# Tuning a minibinder against a bacterial oxidoreductase

The target is a bacterial oxidoreductase of the short-chain dehydrogenase/reductase family, possibly just one domain of it. The binding site is a strand flanked by helices and loops, and the binder is a 65-residue miniprotein.

Target sequence: MKSRDNKYTVITGSSSGIGYATAIAFAKRDKNLIVITRRKEKLEALKQEIASINANVEVVIKVCDLSSATNAHSLFDDLENYFIETWINNAGFGHYGSVKDQDLDKIETMLHLNIEALTILSTRYVSKY

Starting binder: PAYLLPLPDGLSVNFPGKTEEEVKRMRELANKMHDAMEKLKKDPNDKEAMENFKKSWEKIIDILA

Structure prediction before any mutation:
Amino acid sequence: MKSRDNKYTVITGSSSGIGYATAIAFAKRDKNLIVITRRKEKLEALKQEIASINANVEVVIKVCDLSSATNAHSLFDDLENYFIETWINNAGFGHYGSVKDQDLDKIETMLHLNIEALTILSTRYVSKY
Amino acid sequence: PAYLLPLPDGLSVNFPGKTEEEVKRMRELANKMHDAMEKLKKDPNDKEAMENFKKSWEKIIDILA
């Protein structure tokens, strides 16, 4: 019996770095993907690479800026009709650098992004699944 | 039930439907990733720590996938 093709793995922050590598790793393992980033053009490169590696994998691109709590809620609503077997949070991920090189407002903004997006997406995922 | 697995460098995973043994194994692998990240913070050119980080993450992906 062929595996069901309607199960998806969501990866936020998937356009570069560990998120990109993670998307490739799941695609090599025959997992359909929903990939989330602020910038569509980087996800097209990912989609092309996945097609060359494994043509059987569906890649759904969702352009979303997760620095907004409204956008995090809207993203989850938009995914209502997908069955999501794994959710990987990697959005809002940043390097803080030296404390002396950062101003407090930037640090507070980064903390809000990481906490709000992680909390909203994780809480809603657990509530649904 | 669904679980949250916190990982280093702002990475985390939510997943349902894993056994207690699978969750325990993933937590052990996550601890190895945290240890590797601490070494990489001290020496970003530490090739062994980078390899250990990658191997541990790949093993977690194997369980998730």

The binder lays its second strand alongside target residues Thr86 to Asn90 and rests its second helix against the target helix running from Ile18 to Arg29. All structures and binding effects here are computed estimates that would need confirming by experiment. Each trial mutates the best binder so far, called the template, and is compared with it.

1. What do p.Gly10Leu and p.Ser12Met do together? The binder's loop residue Gly10 grazes target Asn89 and Asn90, while its strand residue Ser12 hydrogen-bonds to Asn89 through both backbone and side chain. Predicted affinity decreases sharply. No reliable binding geometry emerges, so crowding at the start of the strand is only a guess.

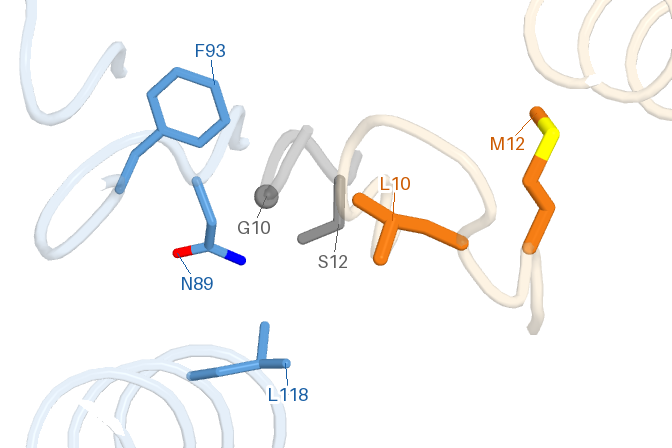
The p.Gly10Leu and p.Ser12Met variant is laid onto the template's pose near target Asn89, Phe93 and Leu118, with old side chains gray, new ones orange and target residues blue. Dashes in these pictures mark polar contacts in a single prediction; the text follows the consensus of the predictions, so the two can differ.

2. How does p.Asn14Pro fare? Binder Asn14 pairs its backbone with target Trp87, hydrogen-bonds to Ser122, and rests against Ser122 and Tyr125. The mutation is computed to be unfavorable, and the binder's placement becomes uncertain. Proline has no backbone NH to donate, which probably disrupts the strand pairing.

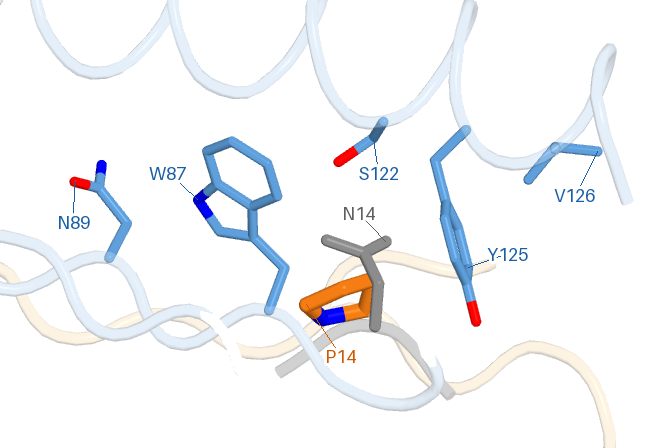
Here p.Asn14Pro is shown with target Trp87, Ser122 and Tyr125.

3. What follows from p.Leu4Asp, p.Asp9Ser and p.Ile61Thr? In the binder, Leu4 of the first strand brushes target Ser122, Asp9 has no lasting partner, and helical Ile61 lies against target Ala25, Phe26 and Arg29. The set is computed to be strongly unfavorable, with no dependable pose. Replacing two hydrophobic side chains with polar ones may be the cost.

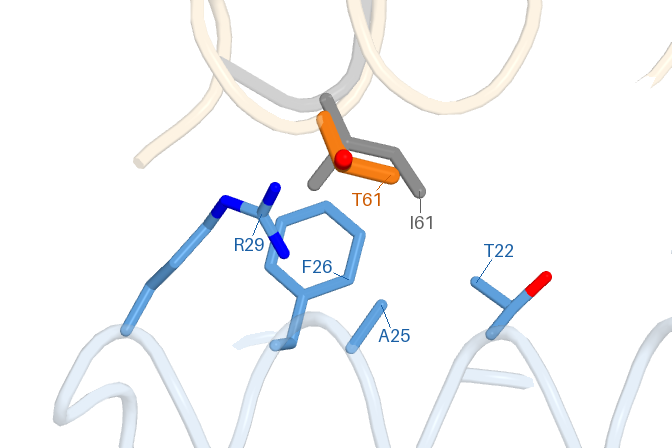
Overlaid on the template's pose, p.Ile61Thr appears beside target Ala25, Phe26 and Arg29.

4. What about p.Asp9Phe with p.Ser12Ala? Binder Asp9 makes no stable contact, and Ser12 bonds to target Asn89. Predicted affinity is essentially unchanged, and the template stays. Phe9 reaches target Phe93, while Ala12 keeps only the backbone bond to Asn89. A gain may offset a loss, or both may matter little.

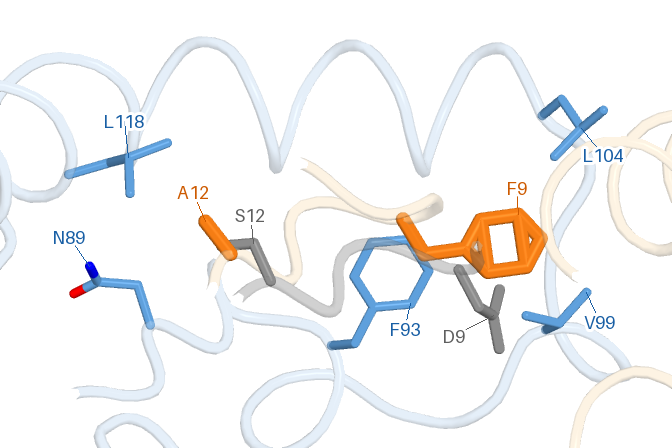
The mutations p.Asp9Phe and p.Ser12Ala are drawn with target Asn89, Phe93 and Leu118.

5. What happens with p.Leu4Phe and p.Leu64Phe? Binder Leu4 skims target Ser122, and Leu64, near the end of the second helix, nestles against target Phe26 and Thr86. Predicted affinity decreases. The complex cannot be modelled with confidence, though one or both rings may be too bulky.

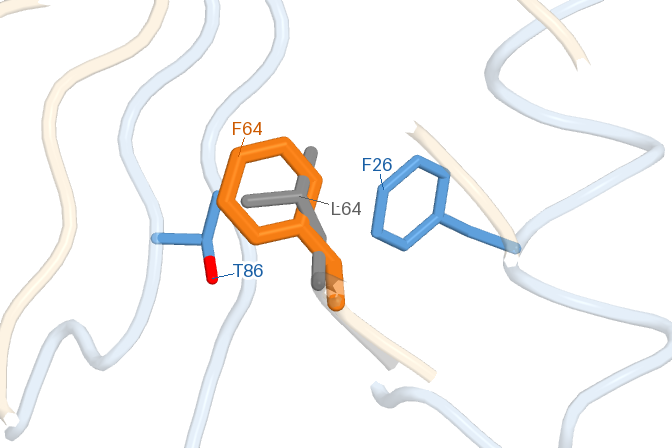
This view shows p.Leu64Phe with target Phe26 and Thr86.

6. How does p.Leu11Ile combine with p.Asn14Pro? On the binder's strand, Leu11 leans on target Asn90, and Asn14 bonds to target Trp87 and Ser122. The pair is computed to be unfavorable. Ile11 shifts to target Ile18, and Pro14 touches Trp87, Ser122 and Tyr125 without hydrogen-bonding to any. Neighboring contacts rearrange too, but the missing backbone bond fits the explanation offered in trial 2.

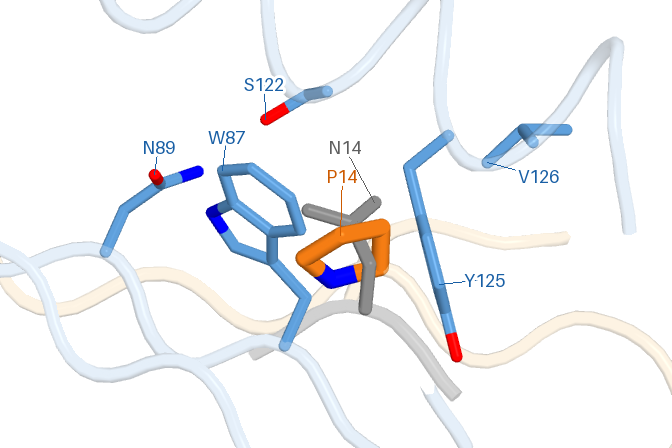
Target Trp87, Asn89, Ser122 and Tyr125 surround p.Asn14Pro.

7. What comes of p.Leu4His, p.Leu11Gly and p.Leu64Lys? These binder leucines meet target Ser122 (lightly), Asn90, and Phe26 with Thr86, respectively. A large decrease in predicted affinity follows, and no trustworthy pose is found. Losing so much hydrophobic surface could undermine the interface, the binder's own fold, or both.

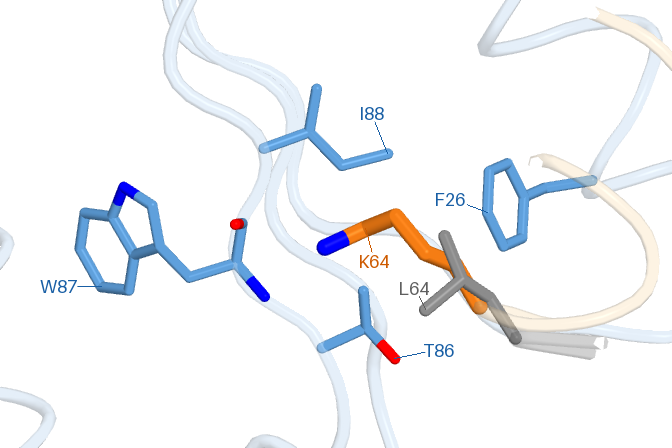
Placed on the template's pose, p.Leu64Lys is shown with target Phe26, Thr86 and Ile88.

8. And p.Leu11Ala, p.Phe15Leu and p.Ala65Leu? Binder Leu11 contacts target Asn90, Phe15 on the same strand grazes target Glu85 and Tyr125, and the terminal Ala65 tucks against target Arg29 and Lys31. The combination is computed to be very unfavorable. With the binding geometry unresolved, the contacts cannot say why.

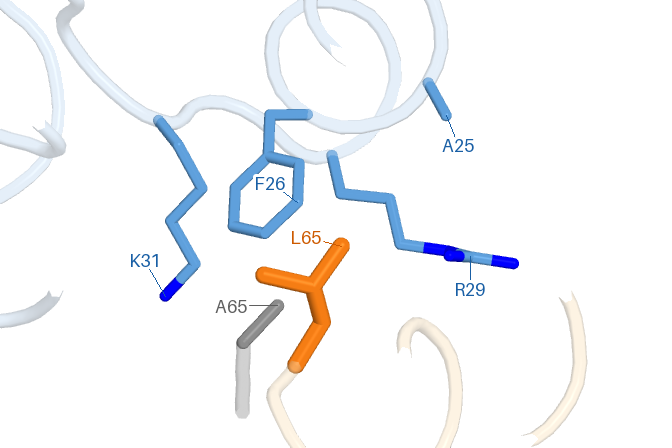
Here p.Ala65Leu appears with target Phe26, Arg29 and Lys31.

9. What is the effect of p.Asp9Gly with p.Glu38Asp? Neither the binder's loop residue Asp9 nor Glu38 in its first helix holds a steady contact with the target. Predicted affinity increases, and this variant becomes the template. Gly9 brushes target Gly92 and Phe93, Asp38 stays unengaged, and binder Asn14 gains a hydrogen bond to target Asn89. A more pliable loop may help the strand settle, although the mutations are not tested separately.

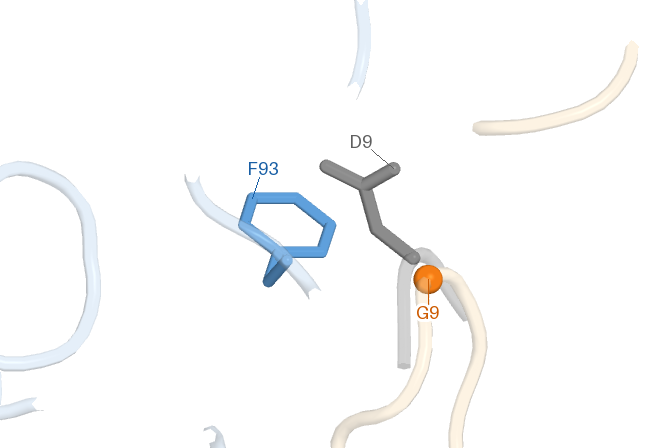
The mutation p.Asp9Gly is drawn beside target Phe93.

10. How do p.Leu11Ile, p.Ser12Ala and p.Asn14Ala fare? Along the binder's strand, Leu11 touches target Asn90, Ser12 bonds to Asn89, and Asn14 engages Trp87, Asn89, Ser122 and Tyr125. Together the mutations are computed to be unfavorable. Ile11 adds target Ile18 and the backbone pairing survives, but the side-chain hydrogen bonds vanish and Ala14 packs only against Tyr125. Since Ala12 is tolerated in trial 4, an underfilled position 14 is a reasonable suspect.

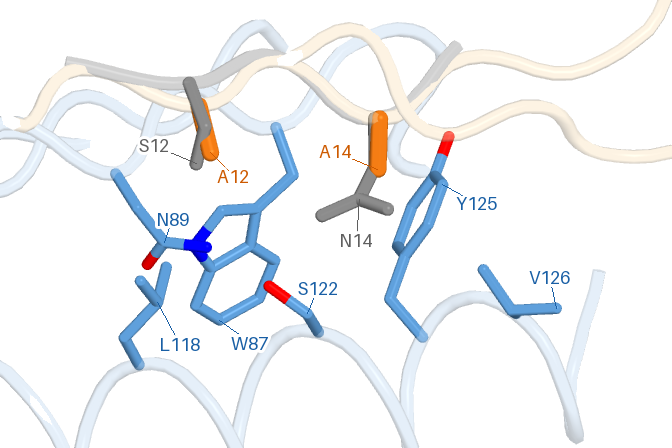
Both p.Ser12Ala and p.Asn14Ala are shown with target Trp87, Asn89, Ser122 and Tyr125.

11. What do p.Gly9Leu and p.Glu58Lys bring? Binder Gly9 lightly touches target Gly92 and Phe93, and Glu58 in the second helix forms a salt bridge with target Arg29. Predicted affinity decreases. Leu9 finds no stable partner, Lys58 only grazes Arg29, and binder Asn14 loses its bond to target Asn89. Putting like charges where a salt bridge was is a plausible cause, though the loop may contribute.

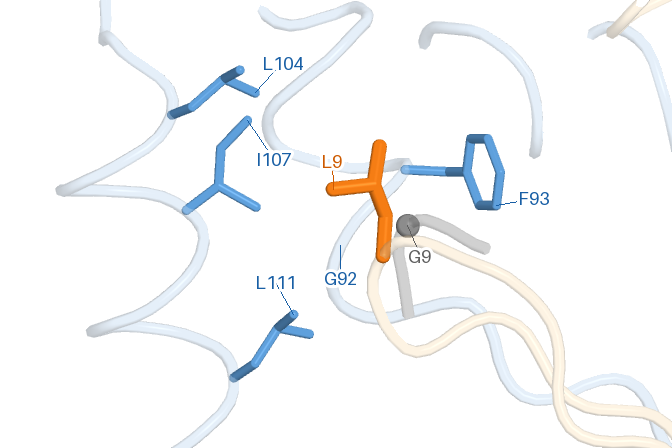
This close-up shows p.Gly9Leu with target Gly92 and Phe93.

12. What about p.Phe15Leu with p.Trp57Leu? Binder Phe15 skims target Glu85 and Tyr125, whereas Trp57 in the second helix covers target Ile18, Thr22 and Ile88 and hydrogen-bonds to Thr22. Predicted affinity decreases steeply, leaving no credible pose. Leucine can supply neither the indole's broad surface nor its NH, but p.Phe15Leu, also present in trial 8, may share the blame.

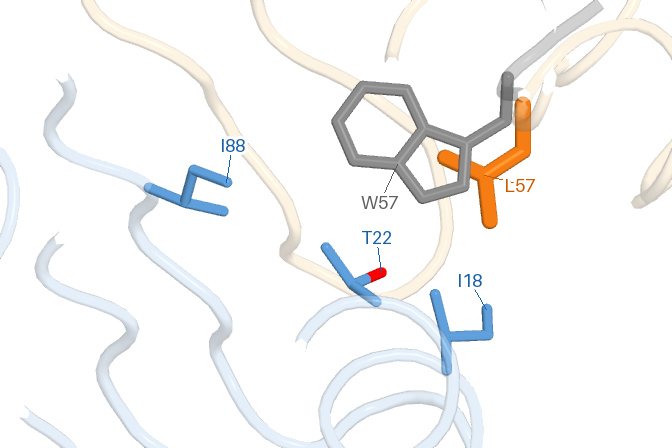
Target Ile18, Thr22 and Ile88 are drawn around p.Trp57Leu.

13. What happens with p.Asn14Leu and p.Asp38Lys? Binder Asn14 pairs with the backbone of target Trp87, bonds to Asn89 and Ser122, and touches Tyr125, while binder Asp38 has no regular partner. The pair is computed to be favorable and is carried forward. Leu14 gives up the side-chain hydrogen bonds but keeps the backbone one, and packs against Trp87, Ser122 and Tyr125. This aromatic patch seems to suit a hydrophobic side chain, though Lys38, still unengaged, could help indirectly.

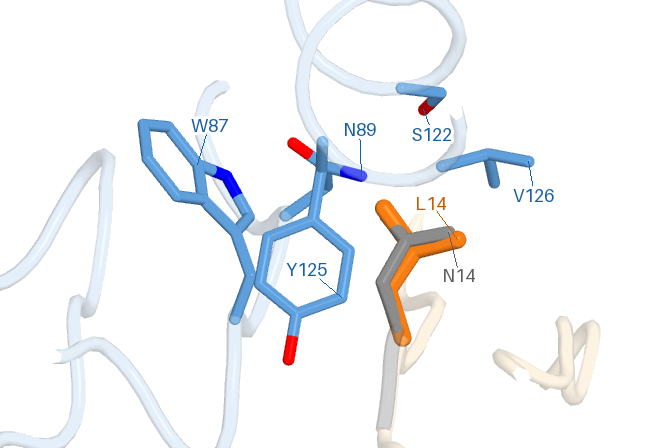
Here p.Asn14Leu sits among target Trp87, Ser122 and Tyr125.

14. How does the binder respond to p.Leu14Gly and p.Lys38Glu? Its Leu14 fills the space by target Trp87, Ser122 and Tyr125, and its Lys38 has no lasting contact. Predicted affinity decreases. Gly14 retains only the backbone bond to Trp87, Glu38 gains no partner, and binder Leu4 now leans on target Ser122. As with alanine, the lost packing at position 14 is the likelier reason.

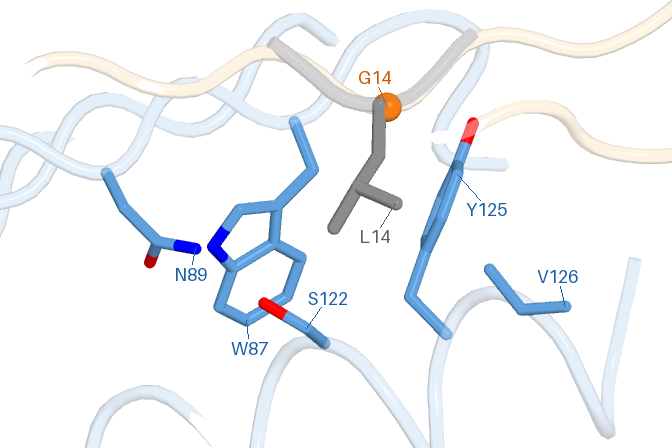
The mutation p.Leu14Gly is shown with target Trp87, Ser122 and Tyr125.

15. What results from p.Gly10Leu, p.Ser12Lys and p.Phe15Tyr? Binder Gly10 brushes target Asn89 and Asn90, Ser12 bonds to Asn89, and Phe15 grazes Glu85 and Tyr125. The trio is computed to be unfavorable. Leu10 merely skims the target from Asn89 to Phe93, Lys12 keeps just the backbone bond, and Tyr15 brushes only Glu85. Binder Trp57 also loses target Ile88, so the added bulk may disturb the fit.

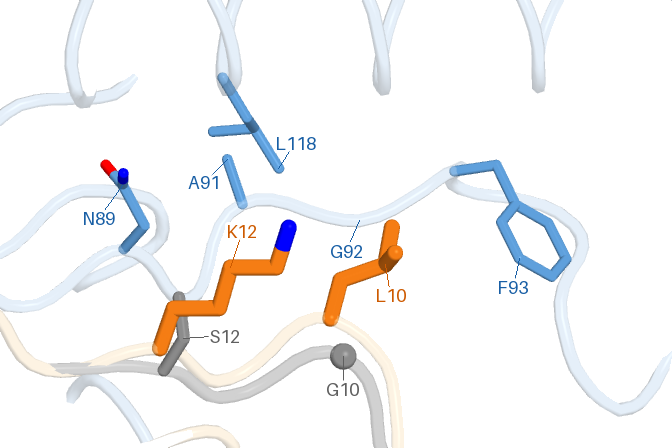
The mutations p.Gly10Leu and p.Ser12Lys appear with target Asn89, Ala91, Gly92 and Phe93.

16. What of p.Val13Ala, p.Leu14Pro and p.Ala30Asn? Binder Val13 rests on target Ile88, Leu14 pairs with Trp87 and packs by Ser122 and Tyr125, and Ala30 in the first helix has no steady partner. The set is computed to be highly unfavorable, and no convincing pose appears. Proline probably interrupts the strand again, perhaps compounded by thinner packing at position 13.

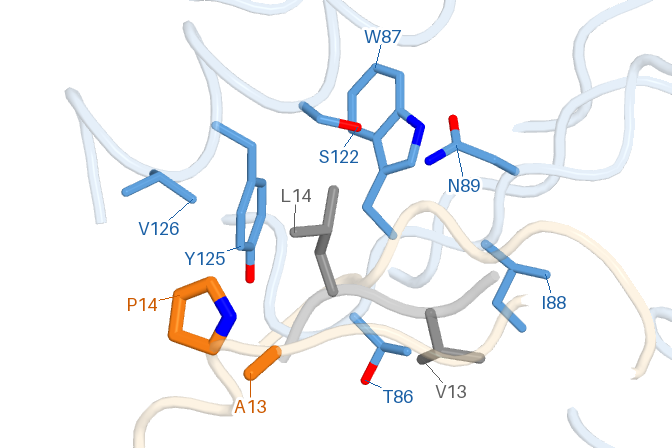
Superimposed on the template's pose, p.Val13Ala and p.Leu14Pro are shown with target Trp87, Ile88 and Tyr125.

17. What does p.Phe15Trp do alone? Binder Phe15 makes only glancing contact with target Glu85 and Tyr125. Predicted affinity increases, giving a new template. Trp15 additionally brushes target Thr86, yet binder Val13 loses its packing on target Ile88, as does Pro16 on Glu85. The contacts do not explain the gain.

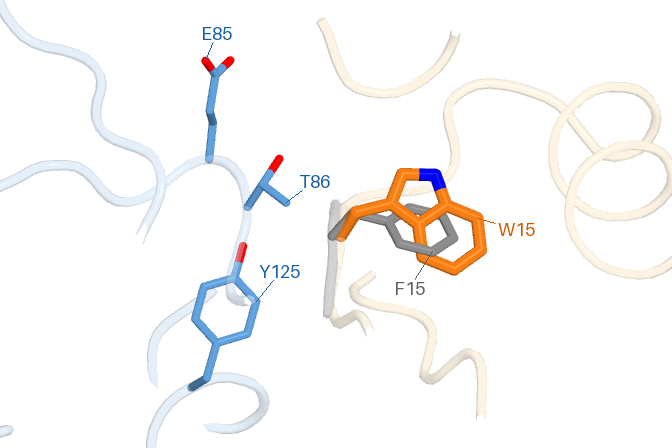
This view shows p.Phe15Trp with target Glu85, Thr86 and Tyr125.

18. How does p.Ala65Arg fare? The binder's terminal Ala65 fits against target Phe26, Arg29 and Lys31. The mutation is computed to be strongly unfavorable. Arg65 still meets Arg29 and Lys31 but loses Phe26. A long, positive side chain probably fits poorly beside these positive residues, and the leucine variant in trial 8 is consistent with limited room here.

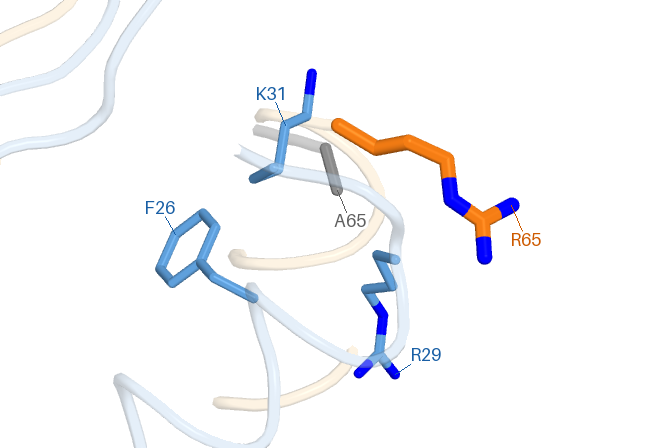
Target Phe26, Arg29 and Lys31 are drawn beside p.Ala65Arg.

19. What follows from p.Trp15Phe, p.Pro16Val and p.Lys32Gln? Binder Trp15 grazes target Glu85, Thr86 and Tyr125, Pro16 just past the strand brushes Glu85 and Tyr125, and Lys32 in the first helix has no stable contact. Predicted affinity increases, and all three mutations are kept. Phe15 retains the light contacts and Gln32 stays unengaged, while Val16 packs against target Phe83, Glu85 and Tyr129 and forms a backbone hydrogen bond with Glu85. Binder Ala2 also gains target Tyr129, and Val13 regains Ile88. Replacing proline frees a backbone NH and likely extends the strand pairing, though no variant isolates it.

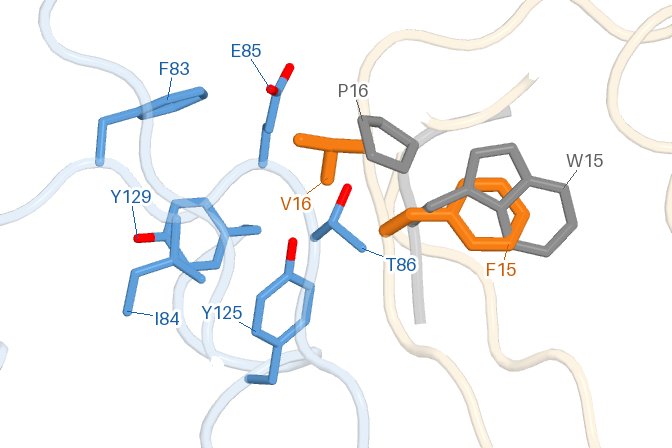
Both p.Trp15Phe and p.Pro16Val are shown with target Phe83, Glu85, Tyr125 and Tyr129.

The variant from trial 19 is the best overall, with a confidently modelled interface and much higher predicted affinity than the starting binder. It carries p.Asp9Gly, p.Asn14Leu, p.Pro16Val, p.Lys32Gln and p.Glu38Lys.

Final binder: PAYLLPLPGGLSVLFVGKTEEEVKRMRELANQMHDAMKKLKKDPNDKEAMENFKKSWEKIIDILA

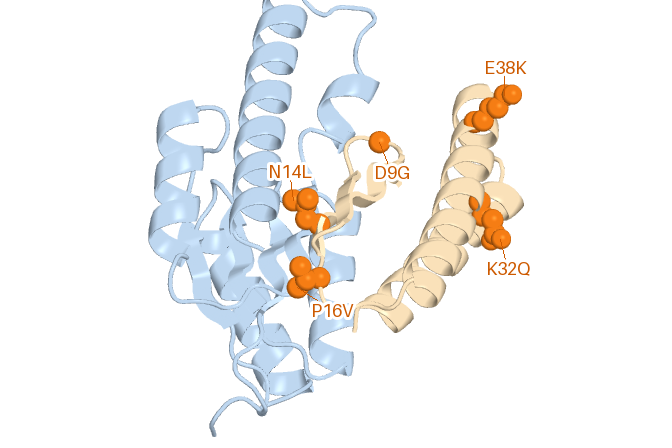
The whole final complex shows the target in pale blue and the binder in pale orange, with side chains that differ from the start as orange spheres.

Against this target, the predictions favor an unbroken strand, with binder positions 10, 12, 14 and 16 making backbone hydrogen bonds to target Ala91, Asn89, Trp87 and Glu85. They favor glycine in the loop at 9 and 10, a small residue at 12, and an aromatic one at 15. Hydrophobic side chains suit 11, 13, 14 and 16, especially leucine at 14 and valine at 16, which face the target's aromatic residues.

On the binder's second helix, the favored designs keep Phe53, Trp57, Ile61 and Leu64 over the surface around target Ile18, Thr22 and Phe26. Acidic residues at 58 and 62 pair with target Arg29, and a small alanine ends the chain. The predictions argue against proline or a very small residue at 14, shrinking or adding polarity to the helix's hydrophobic anchors, and positive charge near target Arg29 and Lys31. Most of these preferences come from combined mutations, so they remain inferences about individual positions.